User: The target is peptide deformylase from Amedibacillus dolichus.

Target sequence: MRPAVGIAAIQLGIPKKMLAVVVPDEEGNSQEFALANARIVSESVQLSYLKNGEGCLSVEKEHQGLVPRHARITVKAYDLLQDKEITIKASDYLAIVLQHEIDHFSGTLFYDRINQNDPWHAEKDSIIIE

Starting nanobody, numbered sequentially along the chain: QVQLQESGGGLVQPGGSLRLSCTASESSPVILAMGWYRQISGKERELVARIFPGLGEIDYSDSVKGRFTITRDNTKNTVYLQMNSLKRGDTAVYYCNAFLIFLSRLENIWGQGTQVTVSS

The two are predicted to dock like this:
Amino acid sequence: MRPAVGIAAIQLGIPKKMLAVVVPDEEGNSQEFALANARIVSESVQLSYLKNGEGCLSVEKEHQGLVPRHARITVKAYDLLQDKEITIKASDYLAIVLQHEIDHFSGTLFYDRINQNDPWHAEKDSIIIE
Amino acid sequence: QVQLQESGGGLVQPGGSLRLSCTASESSPVILAMGWYRQISGKERELVARIFPGLGEIDYSDSVKGRFTITRDNTKNTVYLQMNSLKRGDTAVYYCNAFLIFLSRLENIWGQGTQVTVSS
């Protein structure tokens, strides 16, 4: 079973706008972020989806369907690893994971975003990520 | 694998003091949150005190405010809980907890617990 690649503090019962992610970069090396007060400051019109949908450690019921995400985002946050404000330009898998974790700050879960009329619908000209 | 080493528990009279310590076993984990919970017999585990080093914030439960103080030694990955004016109701097993990044893994780690007994 694959370990979680991201977690928001609220999922551990910690009521803080904190998240951490560990995802591979384009070269296969681990990218690590531990962020406070992360917020999306720009986002693409183009959407992306994980091919098989999303899951969450805090959600027991299976919710199948494509979760629409922006294909590219810019995030501003306080980086707990570097102890300073940073700007992250994210695409592909990192963009999806960051949007998933930031949603927790407002109590939004991945299945809240699935198209209830057609759960596997992907918008035209979107990106499907394996 | 990071482990938490706890110490400082024991038996004390009401009004007395104890100091708990908890040290992460590996060098250079990134501590996101670290602190103490307790389990009073027959009750669920509850927060006592927790420090968020990167945020500069500390949480205390209402039942310990003004009596307990959490501090952190940055150089040793150690937190301390100074417990003053202890009451019989503070009798519990105290668990260290840390949420951290180590070797590119997100970990939420618990110590094995230390008994604090306040009795006359």

Advisor: All structures and binding outcomes here are computed, and none is measured.

User: With the starting nanobody as the reference, what do A33Q and S104R do?

Advisor: This candidate is predicted to bind more weakly. In the reference, binder A33 in CDR1 grazes target I14, and binder S104 in CDR3 hydrogen-bonds to target E32. Longer side chains may not fit these spots, but the candidate has no reliable pose to show which replacement hurts.

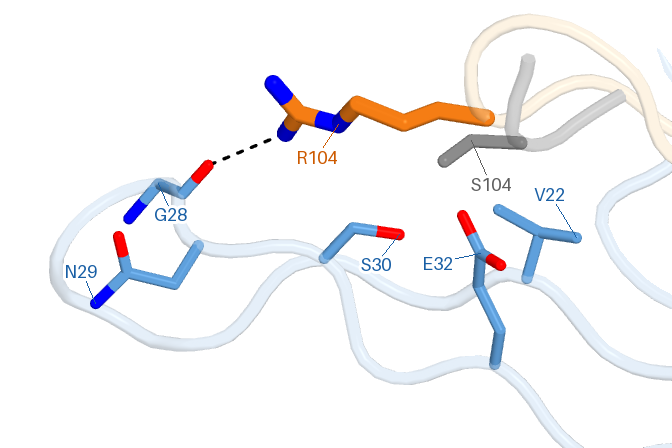
S104R near target S30 and E32, with the old side chain gray, the new one orange and target residues blue. Only one of the repeated predictions is pictured each time, with dashes for its possible hydrogen bonds; a bond that most other predictions lack is treated as absent in the text.

User: What about L55Y with L106N?

Advisor: Predicted binding is much weaker. Binder L55 in CDR2 rests against target M18 and L80, while binder L106 in CDR3 sits among target G6, I7, A20 and V22. The new contacts are uncertain, but both replacements bring polar groups to nonpolar surfaces, where shedding water is probably costly.

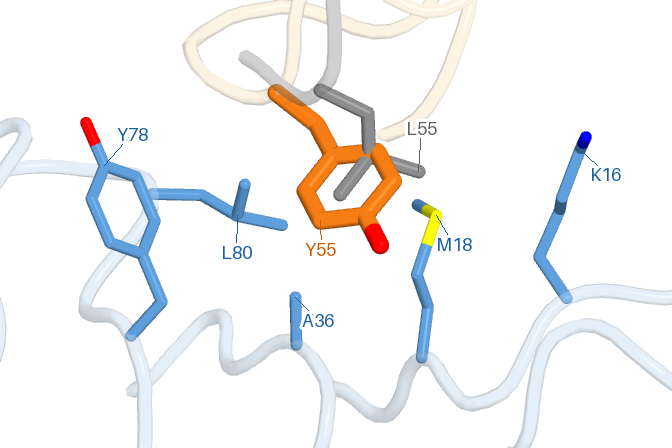
L55Y beside target M18, Y78 and L80.

User: And A33F with F99W?

Advisor: Predicted binding is about the same, so the reference stays. Binder F33 meets target I14 more fully than alanine does, and W99 in CDR3 keeps phenylalanine's contacts with target I7 and L12. Elsewhere, binder V30 gains target L80 and binder L55 gains target A36, but binder L106 loses target G6 and V22, and binder N108 loses target L12. The added bulk seems to redistribute the packing without improving it.

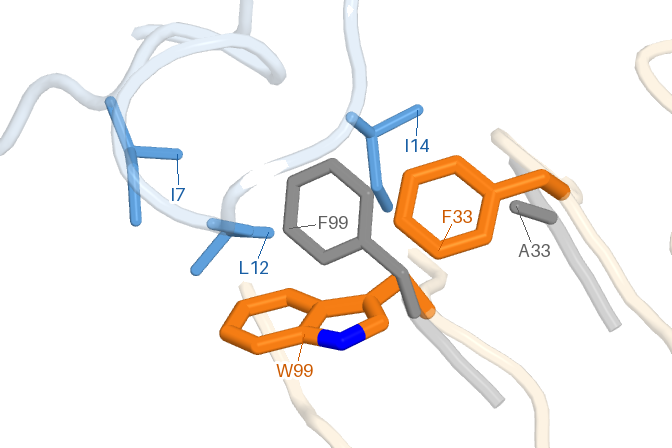
F99W and A33F with target I7, L12 and I14.

User: How do D59G and L103V fare?

Advisor: The pair is predicted to bind much more weakly. Binder D59 in CDR2 forms a salt bridge with target K16, whereas binder L103 in CDR3 has no lasting contact. Glycine cannot make that bridge, which is the likelier cause, though the replacements are not separated and the candidate cannot be placed with confidence.

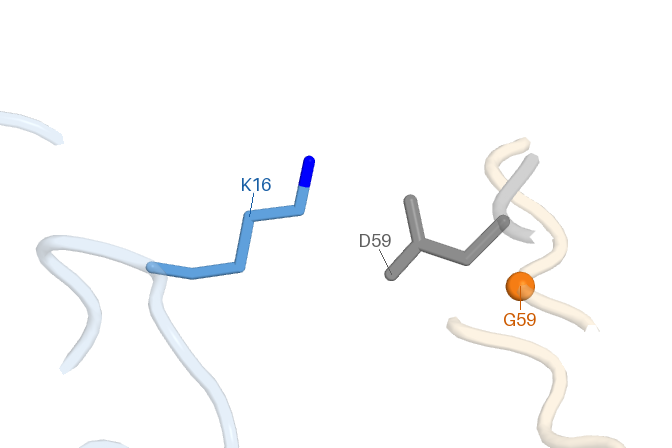
D59G beside target K16.

User: What happens with E57D and L106Y?

Advisor: Much weaker binding is predicted, with no dependable pose. Binder E57 in CDR2 also pairs with target K16, and aspartate keeps the charge on a shorter arm. Tyrosine may be too large or polar for the site around target I7 and A20 that holds binder L106, but either replacement could contribute.

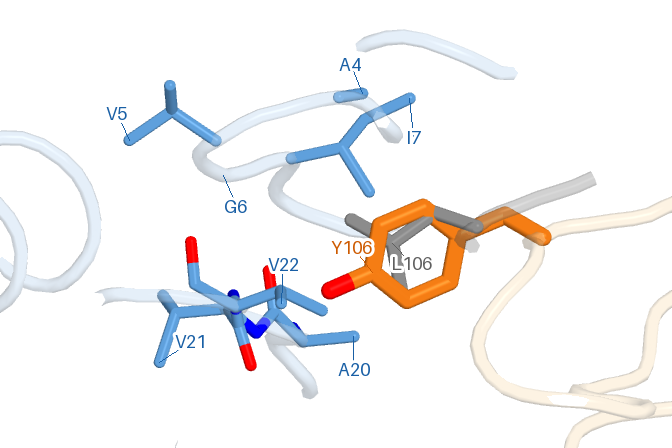
L106Y among target G6, I7, A20 and V22.

User: And G54R together with L106A?

Advisor: This candidate is also predicted to bind much more weakly. Binder G54 in CDR2 only brushes target Y78 and L80, and arginine there could crowd the surface or restrict the loop. Alanine at binder 106 would leave much of leucine's space by target I7 and V22 empty. Without a trustworthy pose, both remain inferences.

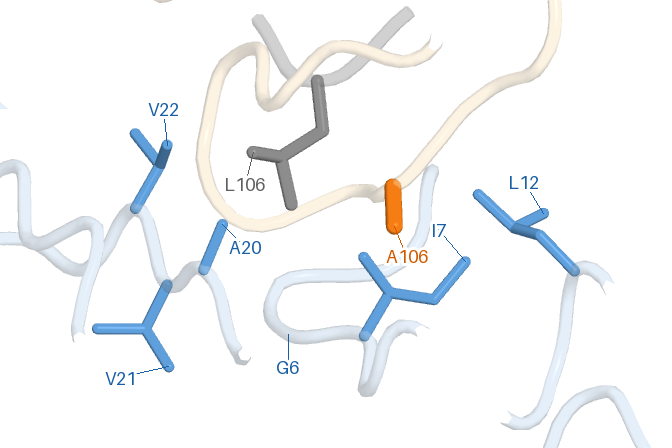
L106A laid onto the reference pose, with target I7, A20 and V22.

User: What does L55I do alone?

Advisor: It is predicted to bind more weakly. Isoleucine is as large and nonpolar as leucine but branches nearer the backbone. Its placement is unresolved, yet the result suggests that target M18 and L80 favor leucine's particular shape.

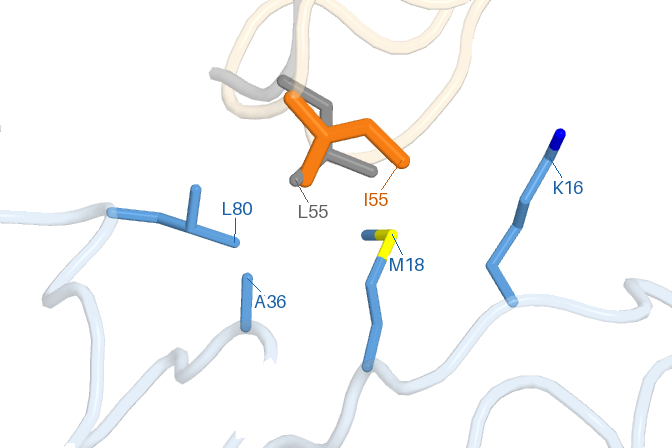
L55I with target K16, M18, A36 and L80.

User: How about R50K with L55F?

Advisor: The prediction is weaker binding, with the new arrangement unclear. Binder R50 in CDR2 lies against target I14, and lysine keeps its charge but lacks its flat tip. Phenylalanine may fit target M18 and L80 less well than leucine, consistent with the other replacements at binder 55, although R50K could share the blame.

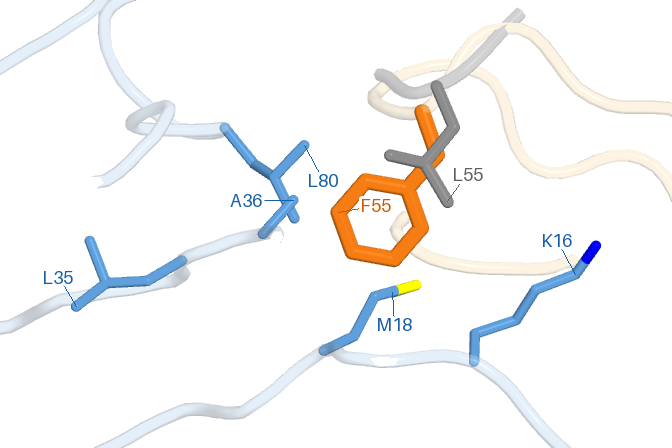
L55F laid onto the reference pose, near target M18, A36 and L80.

User: What does L103Y change?

Advisor: Predicted binding is essentially unchanged, and the starting design remains the reference. Neither leucine nor tyrosine at binder 103 holds a steady contact with the target, which probably explains the tolerance.

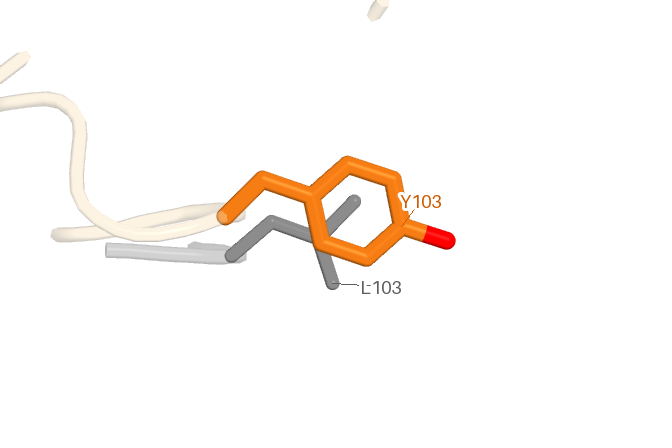
L103Y, with no target residue close enough to draw.

User: And D59R with F99T?

Advisor: Together they are predicted to make the nanobody bind much more weakly. D59R puts a positive charge where the binder had an acidic partner for target K16, and F99T removes the ring lying against target I7 and L12. No convincing pose emerges, so repulsion, lost packing or both may be responsible.

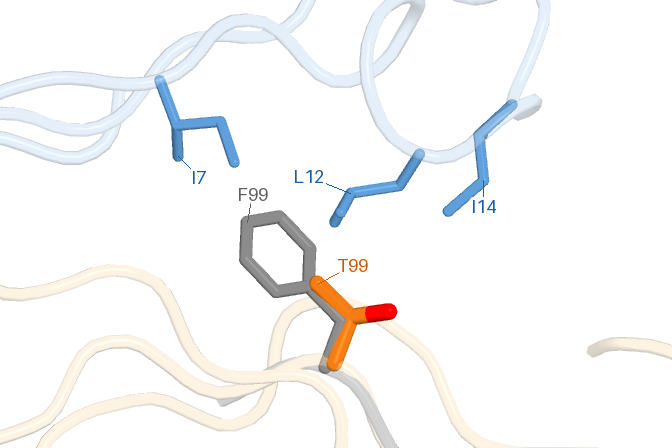
F99T laid onto the reference pose, with target I7, L12 and I14.

User: What comes of V30S and F52I?

Advisor: This candidate is predicted to bind much more tightly and becomes the reference. In CDR1, binder V30 leans on target L81, which serine only skims. In CDR2, binder I52 keeps phenylalanine's contacts with target K16 and M18 but gives up target I14. Binder F99 now also reaches target A20. Smaller side chains may let the nanobody settle better, but the contacts do not fully explain so large a gain, and neither replacement can take sole credit.

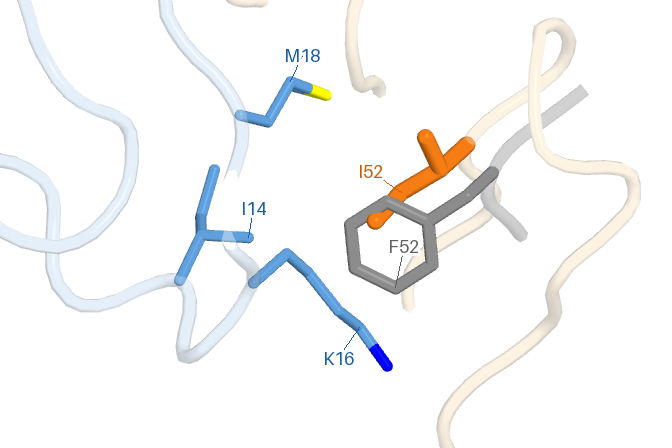
F52I with target I14, K16 and M18.

User: On that reference, what does L106I do?

Advisor: It is predicted to bind more tightly, so I106 is carried forward. Isoleucine retains the contacts with target G6, I7, A20 and V22 and adds target V21, while binder F99 gains target A9 and I14. Unlike asparagine, tyrosine or alanine, it preserves leucine's size and nonpolar character, and its branching appears to suit this site. The same replacement weakens predicted binding at binder 55, so the preferred shape seems to be local.

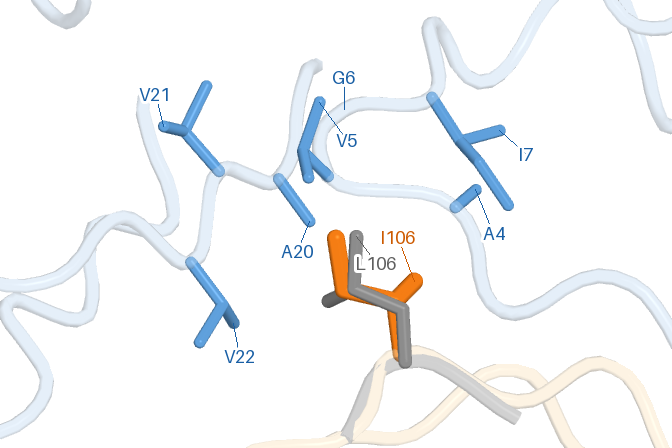
L106I among target G6, I7, A20, V21 and V22.

User: What about E57D with L103R?

Advisor: Tighter binding is predicted, and both replacements enter the reference. Binder D57 keeps the salt bridge to target K16, and binder R103, like the leucine before it, finds no stable partner. A shorter acid may lose less freedom on pairing, but the contacts do not reveal the source of the gain. The result also points toward tyrosine as the problem in the earlier E57D and L106Y candidate, though the background differs.

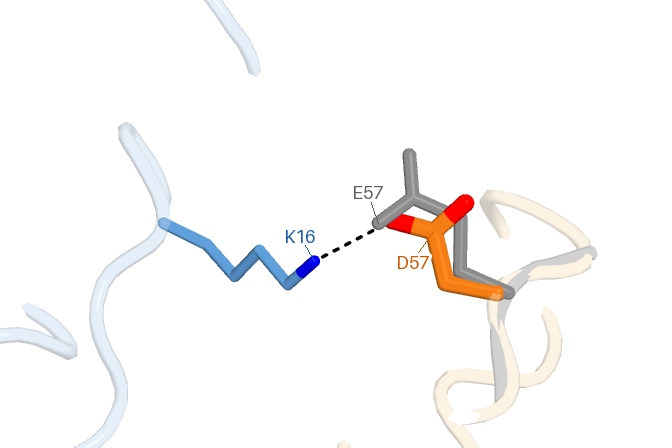
E57D beside target K16.

User: How do S104E and I106K fare?

Advisor: The candidate is predicted to bind much more weakly and has no settled pose. In the reference, binder S104 hydrogen-bonds to target S30 and E32, and a glutamate could repel that acidic neighbor. Lysine at binder 106 would bring a charge into the nonpolar site around target I7, A20 and V22. Either could be damaging.

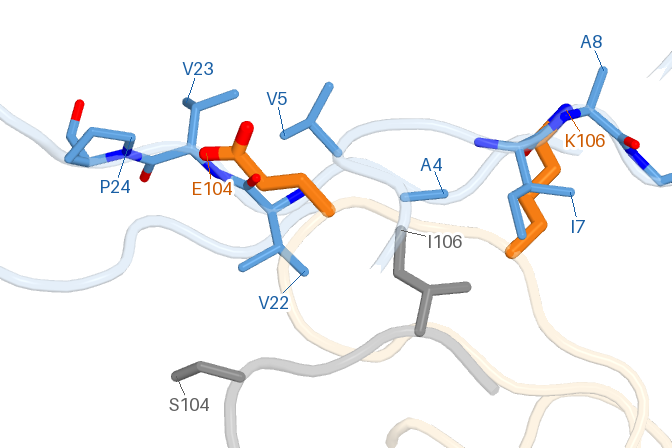
I106K and S104E laid onto the reference pose, near target V5, I7 and V22.

User: And R105M?

Advisor: Predicted binding holds about level, so the reference keeps arginine. Binder R105 in CDR3 touches target P3, while methionine makes no persistent contact, suggesting that this interaction contributes little.

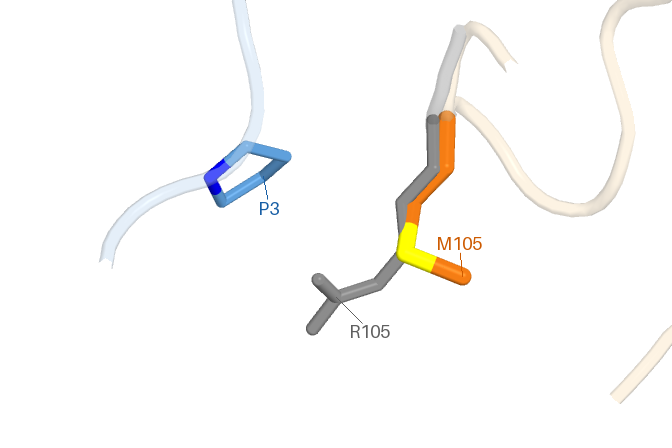
R105M near target P3.

User: What does N108D do?

Advisor: It makes no appreciable difference to predicted binding and is not kept. Both asparagine and aspartate at this CDR3 position rest against target L12, so their similar shape may matter more than charge.

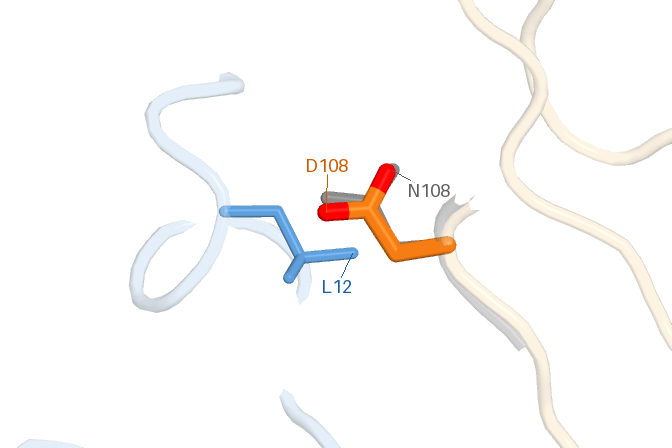
N108D beside target L12.

User: Which design comes out best overall?

Advisor: The one carrying V30S, F52I, E57D, L103R and L106I. It is predicted to bind much more tightly than the start, with a confidently modelled interface.

Its sequence: QVQLQESGGGLVQPGGSLRLSCTASESSPSILAMGWYRQISGKERELVARIIPGLGDIDYSDSVKGRFTITRDNTKNTVYLQMNSLKRGDTAVYYCNAFLIFRSRIENIWGQGTQVTVSS

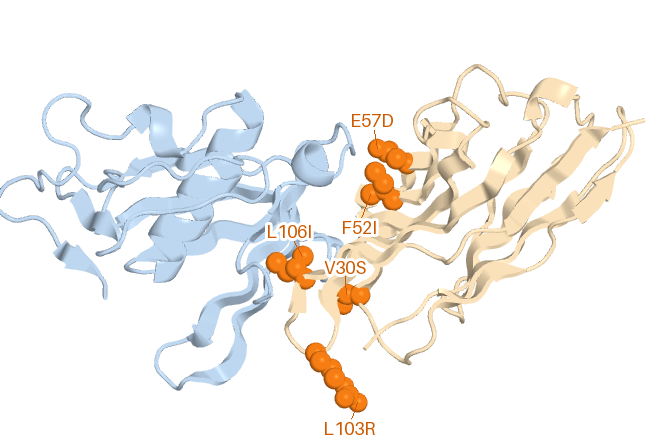
The whole final complex, with the target pale blue, the binder pale orange and side chains that differ from the start as orange spheres.

User: What does this target want from a binder?

Advisor: The predictions favor closely fitted nonpolar side chains. In CDR3, that means isoleucine at binder 106 against target G6, I7 and A20 to V22, and an aromatic ring at binder 99 against target I7 and L12. In CDR2, they favor leucine at binder 55 against target M18 and L80, and isoleucine at binder 52, whose benefit is seen only alongside serine at binder 30. Binder L32 and R50 add packing against target A34 and I14, respectively.

Around this core, the predictions favor acids at binder 57 and 59 to pair with target K16, and a small hydrogen-bonding residue at binder 104 for target S30 and E32. Binder 103, 105 and 108 appear more tolerant.

They disfavor isoleucine at binder 55. With less certainty, because the evidence comes from paired replacements, they also argue against rings at binder 55, tiny, bulky or polar residues at 106, long charged residues at 104, and losing the acid at 59 or the ring at 99.